# A nanobody against the QdtA cupin domain

How can one small binding surface satisfy charged side chains, exposed backbone and aromatic rings at once? Polar groups need new partners when they lose their water, while nonpolar groups need a close fit. That is the problem posed by this site on a sugar 3,4-ketoisomerase QdtA cupin domain-containing protein from Flavobacteriaceae.

Target sequence: MTSNMGLIKGNNFTDDRGTVHFVNDFSMESVVRLYEISPKDTSIIRAWQAHKEECKWFYCTKGSFKVNVVKIDDFESPSEDLTVNSFELNASHPEVLFIPGGYANGFKAISENSKLMVFSNFGLDASKQDDYRYDTNKWIKNW

Starting nanobody: QVQLQESGGGLVQPGGSLRLSCAASGTSSRLSNMGWYRQAPGKERELVASILSARLTNYAESVEGRFTISRDNVKNTLYLQMNSLKPEDTAMYYCRDMRSLSWGQGTQVTVSS

Folding the sequences together gives this model.
């Protein structure tokens, strides 16, 4: 088993009371923390944050996001030419993006008033000790 | 408090296999958010494999395809099956419960011809 980075597909169900969005294949066994990011506007870029060990799950609850992830070769001095894997998360098409340890992530809202839910397997203290940051323009010049 | 006890280390020739065990006690009905780490002499402790659920495991590139993390929730035991061992796999191996941040005391693996 190599890498599990990628989308966990969900679906929705609509009746006269409204819609249920669900991602039943998202196992939450290891989730111990969550938070929600509401960017001020679509010009805001949050990149790059990386973890050697911490895993994260991204889920868009409103609007949409472009999410880029990069597998890191050397956390102290990552190569400039690493492959960028791009995903769109949209609240209308429920999907969870799993980002295991060893990856950097960056994202930008595509539409105004977007909200991104983030789940993690690390508590806050452990996460702070496994936090690596790189310049926003390192692997993508035009977000 | 979760207590962790590793076993199964030893001396093995290159190309050999070992199976490490980590017995957990102190109340957990499922072993999730668990990992195996190793520390070679003079190096920092590194994550080797982790298990987040029955179908969600992660591996360091250096061991991918050779090591397998698994669990037995009845025995409350975490395993690391290590195949095709190389001298660079020589290290003290630790299991960790990432939920409680508990560590085991470690088991030595030495791969030497």

All structures and binding effects here are computed, and would need testing at the bench. Residues are numbered sequentially along each chain, without an antibody numbering scheme. Each round alters the current lead, the best design so far.

## CDR3 and the loops facing target E29 and S30

Round 1 makes L101K in the binder's CDR3 loop, and our calculations indicate that it disfavors complex formation. Leucine rests against target A126, whereas lysine forms a salt bridge with target E53, already paired with binder R96. Some contacts appear elsewhere, but binder S32 loses its hold on target E29, and binder N33 its backbone hydrogen bond to target S30. Those losses may outweigh the new charge pair.

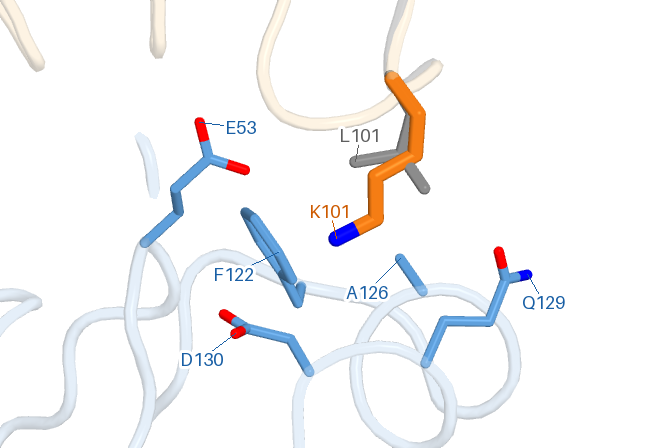
L101K, with the old binder laid onto the new pose, shows the old side chain in gray, the new in orange, and target residues including E53, F122 and A126 in blue. The close-ups each come from a single predicted structure, whose polar contacts are dashed; some don't hold up in repeat predictions, and the text doesn't count them.

Carrying S53Y in round 2, the binder is predicted to be far weaker than the current lead. This CDR2 serine only grazes target S27 and E29, and tyrosine yields no reliable model of the complex. There may be too little room for a ring.

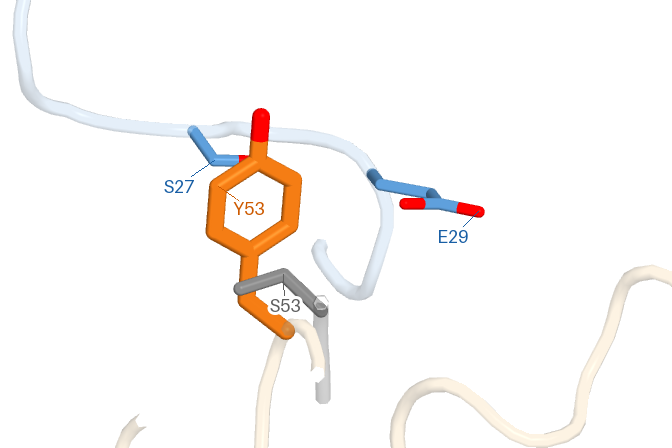
S53Y is shown beside target S27 and E29.

For round 3, our model suggests that N33Q in CDR1 severely hinders recognition. Asparagine nestles against target S30 and N121, hydrogen bonding to S30 through its own backbone and to both the backbone and side chain of N121. With glutamine, the binder cannot be placed with confidence. The extra methylene may push the amide past its partners.

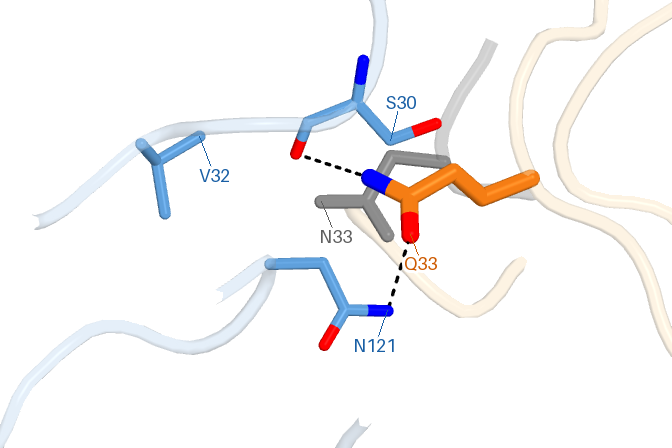
N33Q is shown with target S30, V32 and N121.

In terms of predicted binding, round 4's L101E is an improvement, and it is carried forward. Glutamate gives up the packing on target A126, merely brushing it and G123, while binder N33 gains a hydrogen bond to the backbone of target S30. The local contacts do not explain the gain. Perhaps a negative charge suits a loop already bearing binder R96 and R99, which would also fit the setback with lysine.

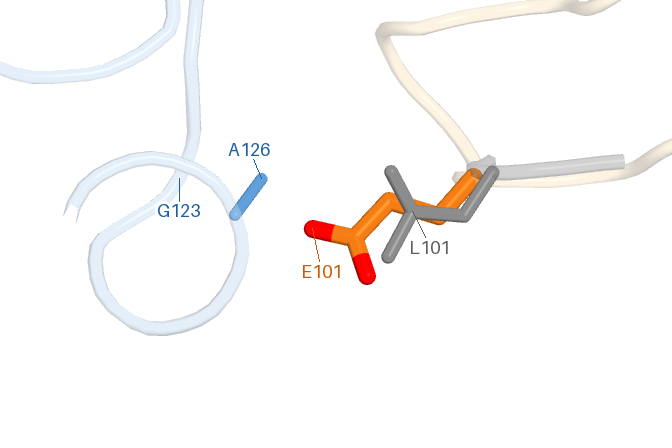
L101E is shown near target G123 and A126.

Round 5's S100T variant, modelled with the target, seems no different as a binder, so serine stays. Neither side chain keeps a lasting target contact from this CDR3 position, which probably leaves the added methyl group little to do.

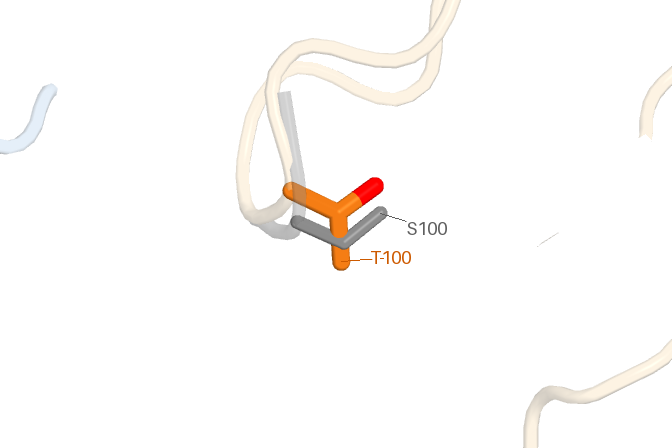
S100T is shown with no target residue close enough to draw.

## CDR2 and the neighboring loops

Set against the current lead, I51G in round 6 is computed to be far worse. This CDR2 isoleucine has no persistent target contact, yet glycine leaves the bound arrangement uncertain. Removing the side chain may loosen the nanobody's own packing and unsettle the adjacent L52, which does meet the target.

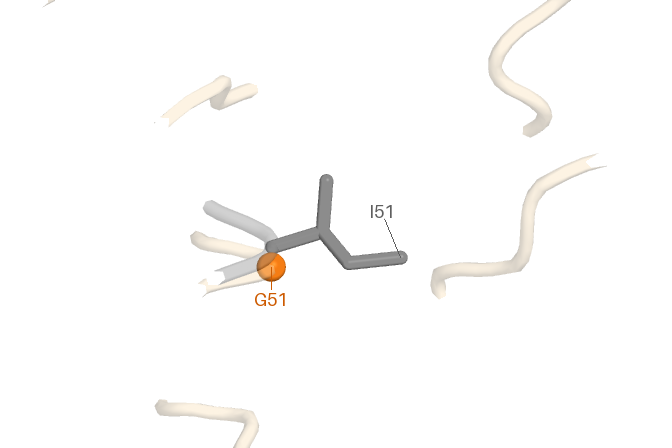
I51G is shown with no target residue in drawing range.

In round 7, our calculations indicate that N58L in CDR2 favors complex formation, and it joins L101E in the current lead. Asparagine only skims target M1, T2, N4, C55 and P100. Leucine settles against target F98, as binder L52 and L56 already do, and binder S53 now meets target E29. Covering more of the aromatic ring with nonpolar carbon is the likely benefit.

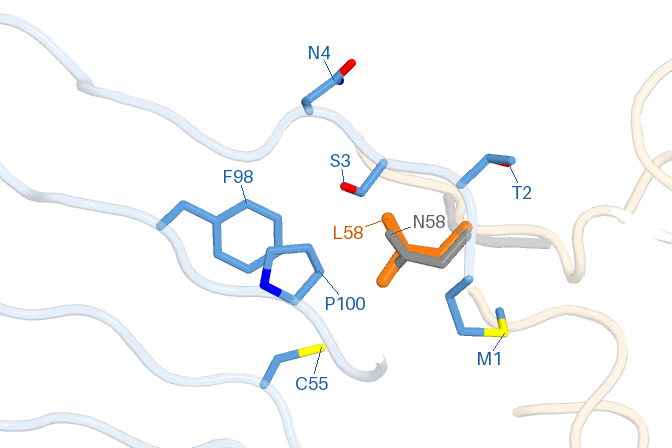
N58L is shown among target residues including N4, C55, F98 and P100.

With N33R in round 8, the binder is expected to be much weaker than the current lead. The hydrogen-bonded fit to target S30 and N121 gives way to a complex that cannot be modelled reliably. Arginine has donors to spare, but is probably too long to use them here.

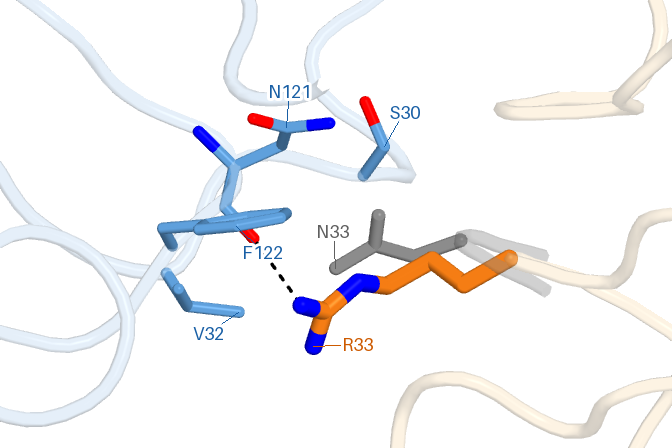
N33R is shown with target S30, V32, N121 and F122.

Round 9 tries S100T on the updated lead, and our model suggests that it leaves recognition essentially unchanged. Again neither residue engages the target steadily. Binder R99 loses its hydrogen bond to the backbone of target E29 at no evident cost, and the change is not kept.

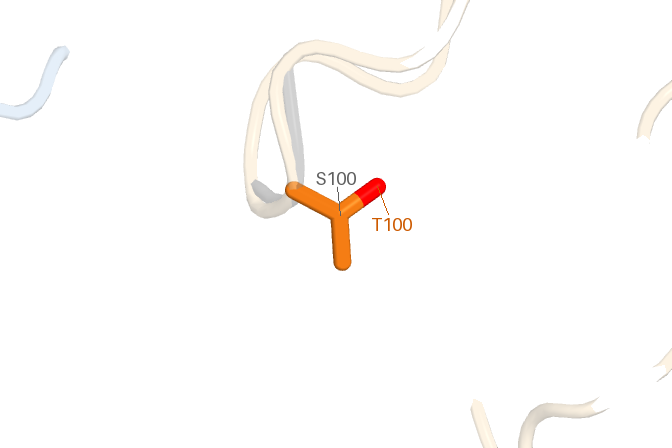
S100T is shown without target residues, none being near enough.

## The aromatic patch and the polar loops beside it

For predicted binding, L56F in round 10 is a step backward. In CDR2, phenylalanine keeps leucine's contact with target F98 and adds target N4, but binder L52 comes away from target C55. The larger, rigid ring may gain its contact at a neighbor's expense.

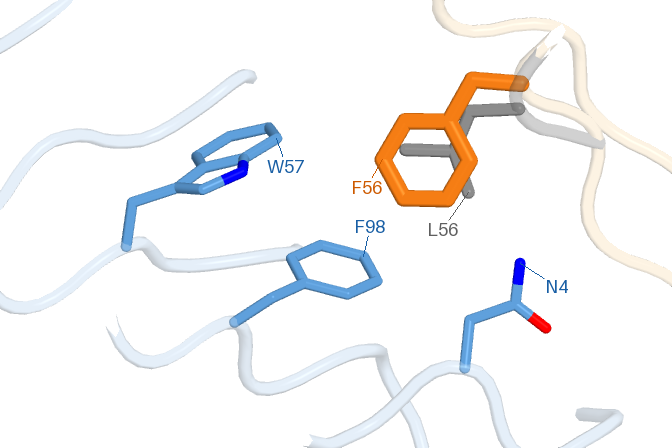
L56F is shown with target N4, W57 and F98.

Modelled in the complex, round 11's N33Y variant appears to be a far weaker binder. Tyrosine still lies against target S30 and N121 and hydrogen bonds to N121, but asparagine's bonds involving backbone are gone. Binder L52 also loses its backbone bond to target S30, while binder M98 and R99 leave target F122 and V32, respectively. The ring plausibly wedges the surfaces apart.

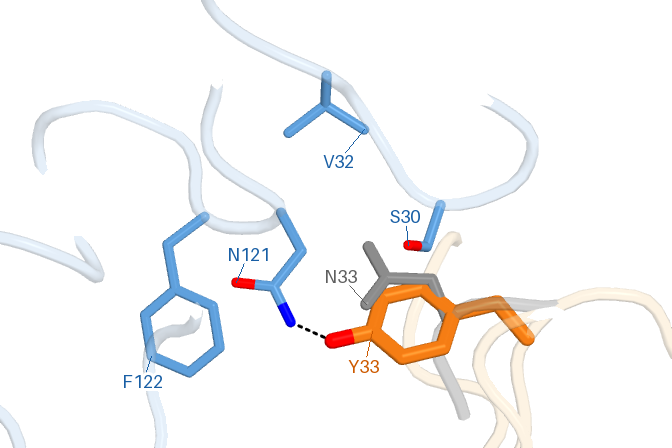
N33Y is shown beside target S30, V32, N121 and F122.

Compared with the current lead, round 12's L58Q is computed to be worse. Leucine's packing against target F98 dwindles to glancing contacts with that ring and its surroundings. Both asparagine and glutamine trail leucine here, which points to a preference for a nonpolar side chain.

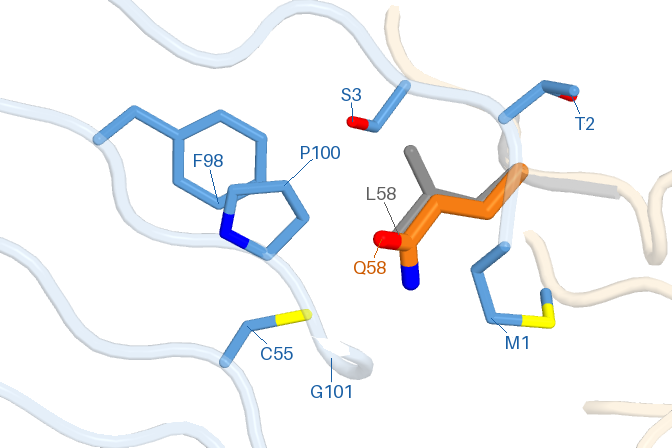
L58Q is shown among target residues including T2, C55, F98 and P100.

Our calculations indicate that round 13's S32T, in CDR1, is about neutral toward complex formation, so it is not adopted. Threonine stays against target E29 but lacks serine's hydrogen bond to its backbone, and the salt bridge from binder R71 to E29 also disappears. These polar contacts may contribute little net energy, perhaps because water can replace them.

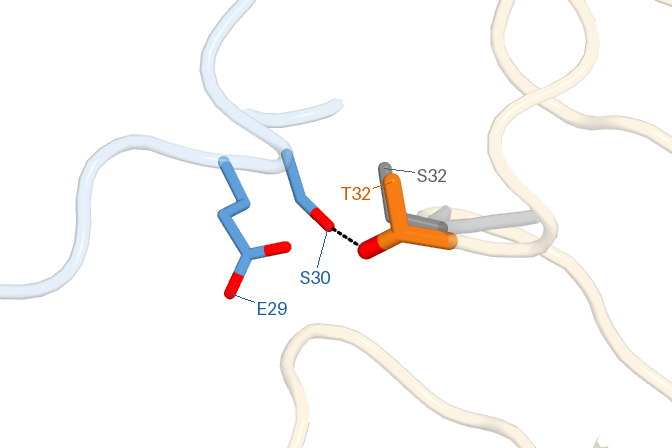
S32T is shown next to target E29 and S30.

Carrying N33S in round 14, the binder is predicted to be far weaker. Serine touches target S30 but keeps none of asparagine's hydrogen bonds and no longer reaches target N121. Binder S32 stops packing against target E29, and binder L52 loses its backbone bond to S30. Since a smaller residue suffers as the larger ones do, exact reach and geometry seem to matter.

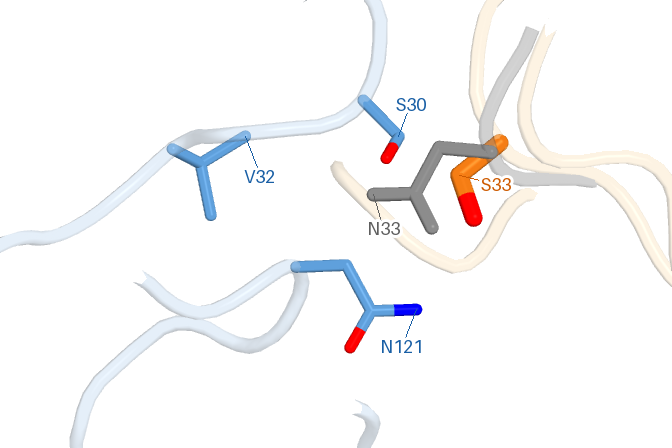
N33S is shown with target S30, V32 and N121.

Our model suggests that L52Q, the CDR2 change in round 15, hinders recognition. Glutamine hydrogen bonds to target S30 and N121 but abandons leucine's packing on target C55, W57 and F98. The backbones of binder residues 52 and 33 also lose their bonds to S30. New polar contacts apparently cannot repay these losses.

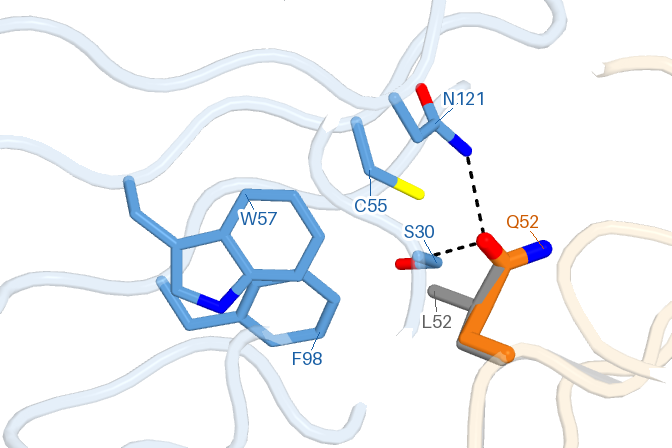
L52Q is shown with target S30, C55, W57, F98 and N121.

In terms of modelled binding, round 16's N33P is a large step backward. Where asparagine links target S30 and N121, proline gives no trustworthy bound structure. It lacks both a side-chain amide and a backbone NH, and it restricts the loop's shape, any of which could be responsible.

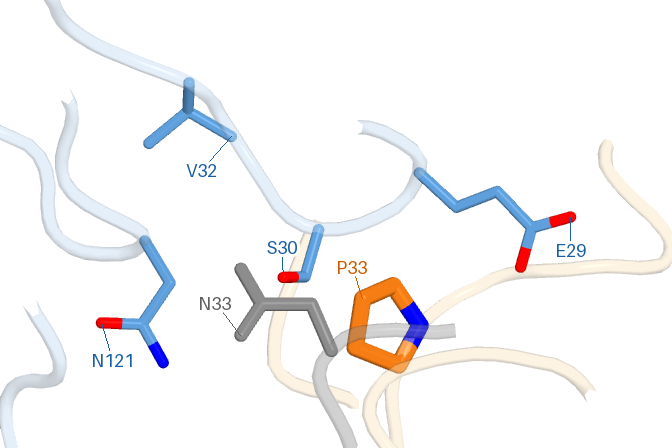
N33P is shown near target E29, S30, V32 and N121.

The I51V variant of round 17, modelled with the target, seems to bind about as well as the current lead, and isoleucine stays. Either residue only grazes target S30. Valine, unlike glycine, keeps a branched nonpolar side chain, which is consistent with a supporting role inside the nanobody.

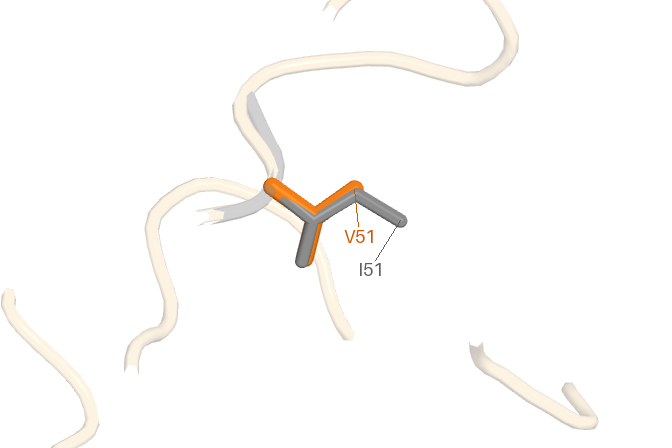
I51V is shown with no target residue close enough to draw.

## The whole interface

The best design carries N58L and L101E. It is predicted to bind far better than the starting nanobody, and its interface is modelled with confidence.

Final sequence: QVQLQESGGGLVQPGGSLRLSCAASGTSSRLSNMGWYRQAPGKERELVASILSARLTLYAESVEGRFTISRDNVKNTLYLQMNSLKPEDTAMYYCRDMRSESWGQGTQVTVSS

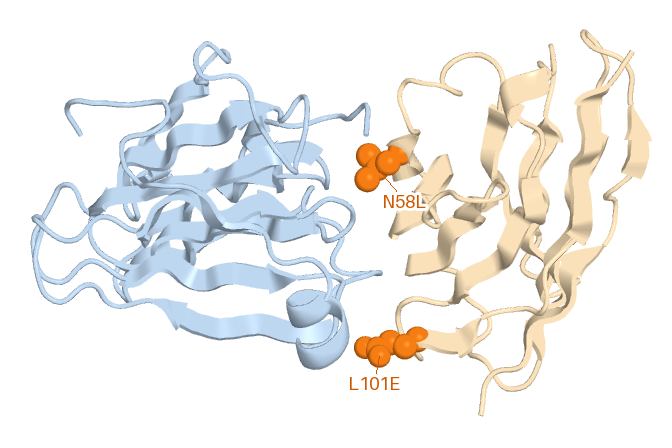
The whole final complex shows the target in pale blue and the binder in pale orange, with the N58L and L101E side chains as orange spheres.

The predictions favor a precise polar anchor beside a nonpolar patch. The anchor is asparagine at binder position 33, bonded to target S30 and N121, where every replacement tried fares far worse. Binder leucines 52, 56 and 58 cover target F98, with L52 also reaching C55 and W57. Around them, binder Y37 and R96 meet target E53, binder E61 pairs with target K71, and binder M98 rests on target F122, although no round changes these binder residues.

Elsewhere on the binder, the predictions favor glutamate over leucine or lysine at 101 and a branched nonpolar residue at 51, and they accept serine or threonine at 32 and 100. They argue against aromatic bulk at 53 and 56, polar amides at 52 and 58, and glycine at 51. They also suggest that a new salt bridge or hydrogen bond is a poor trade when it disturbs the backbone bonds to target S30.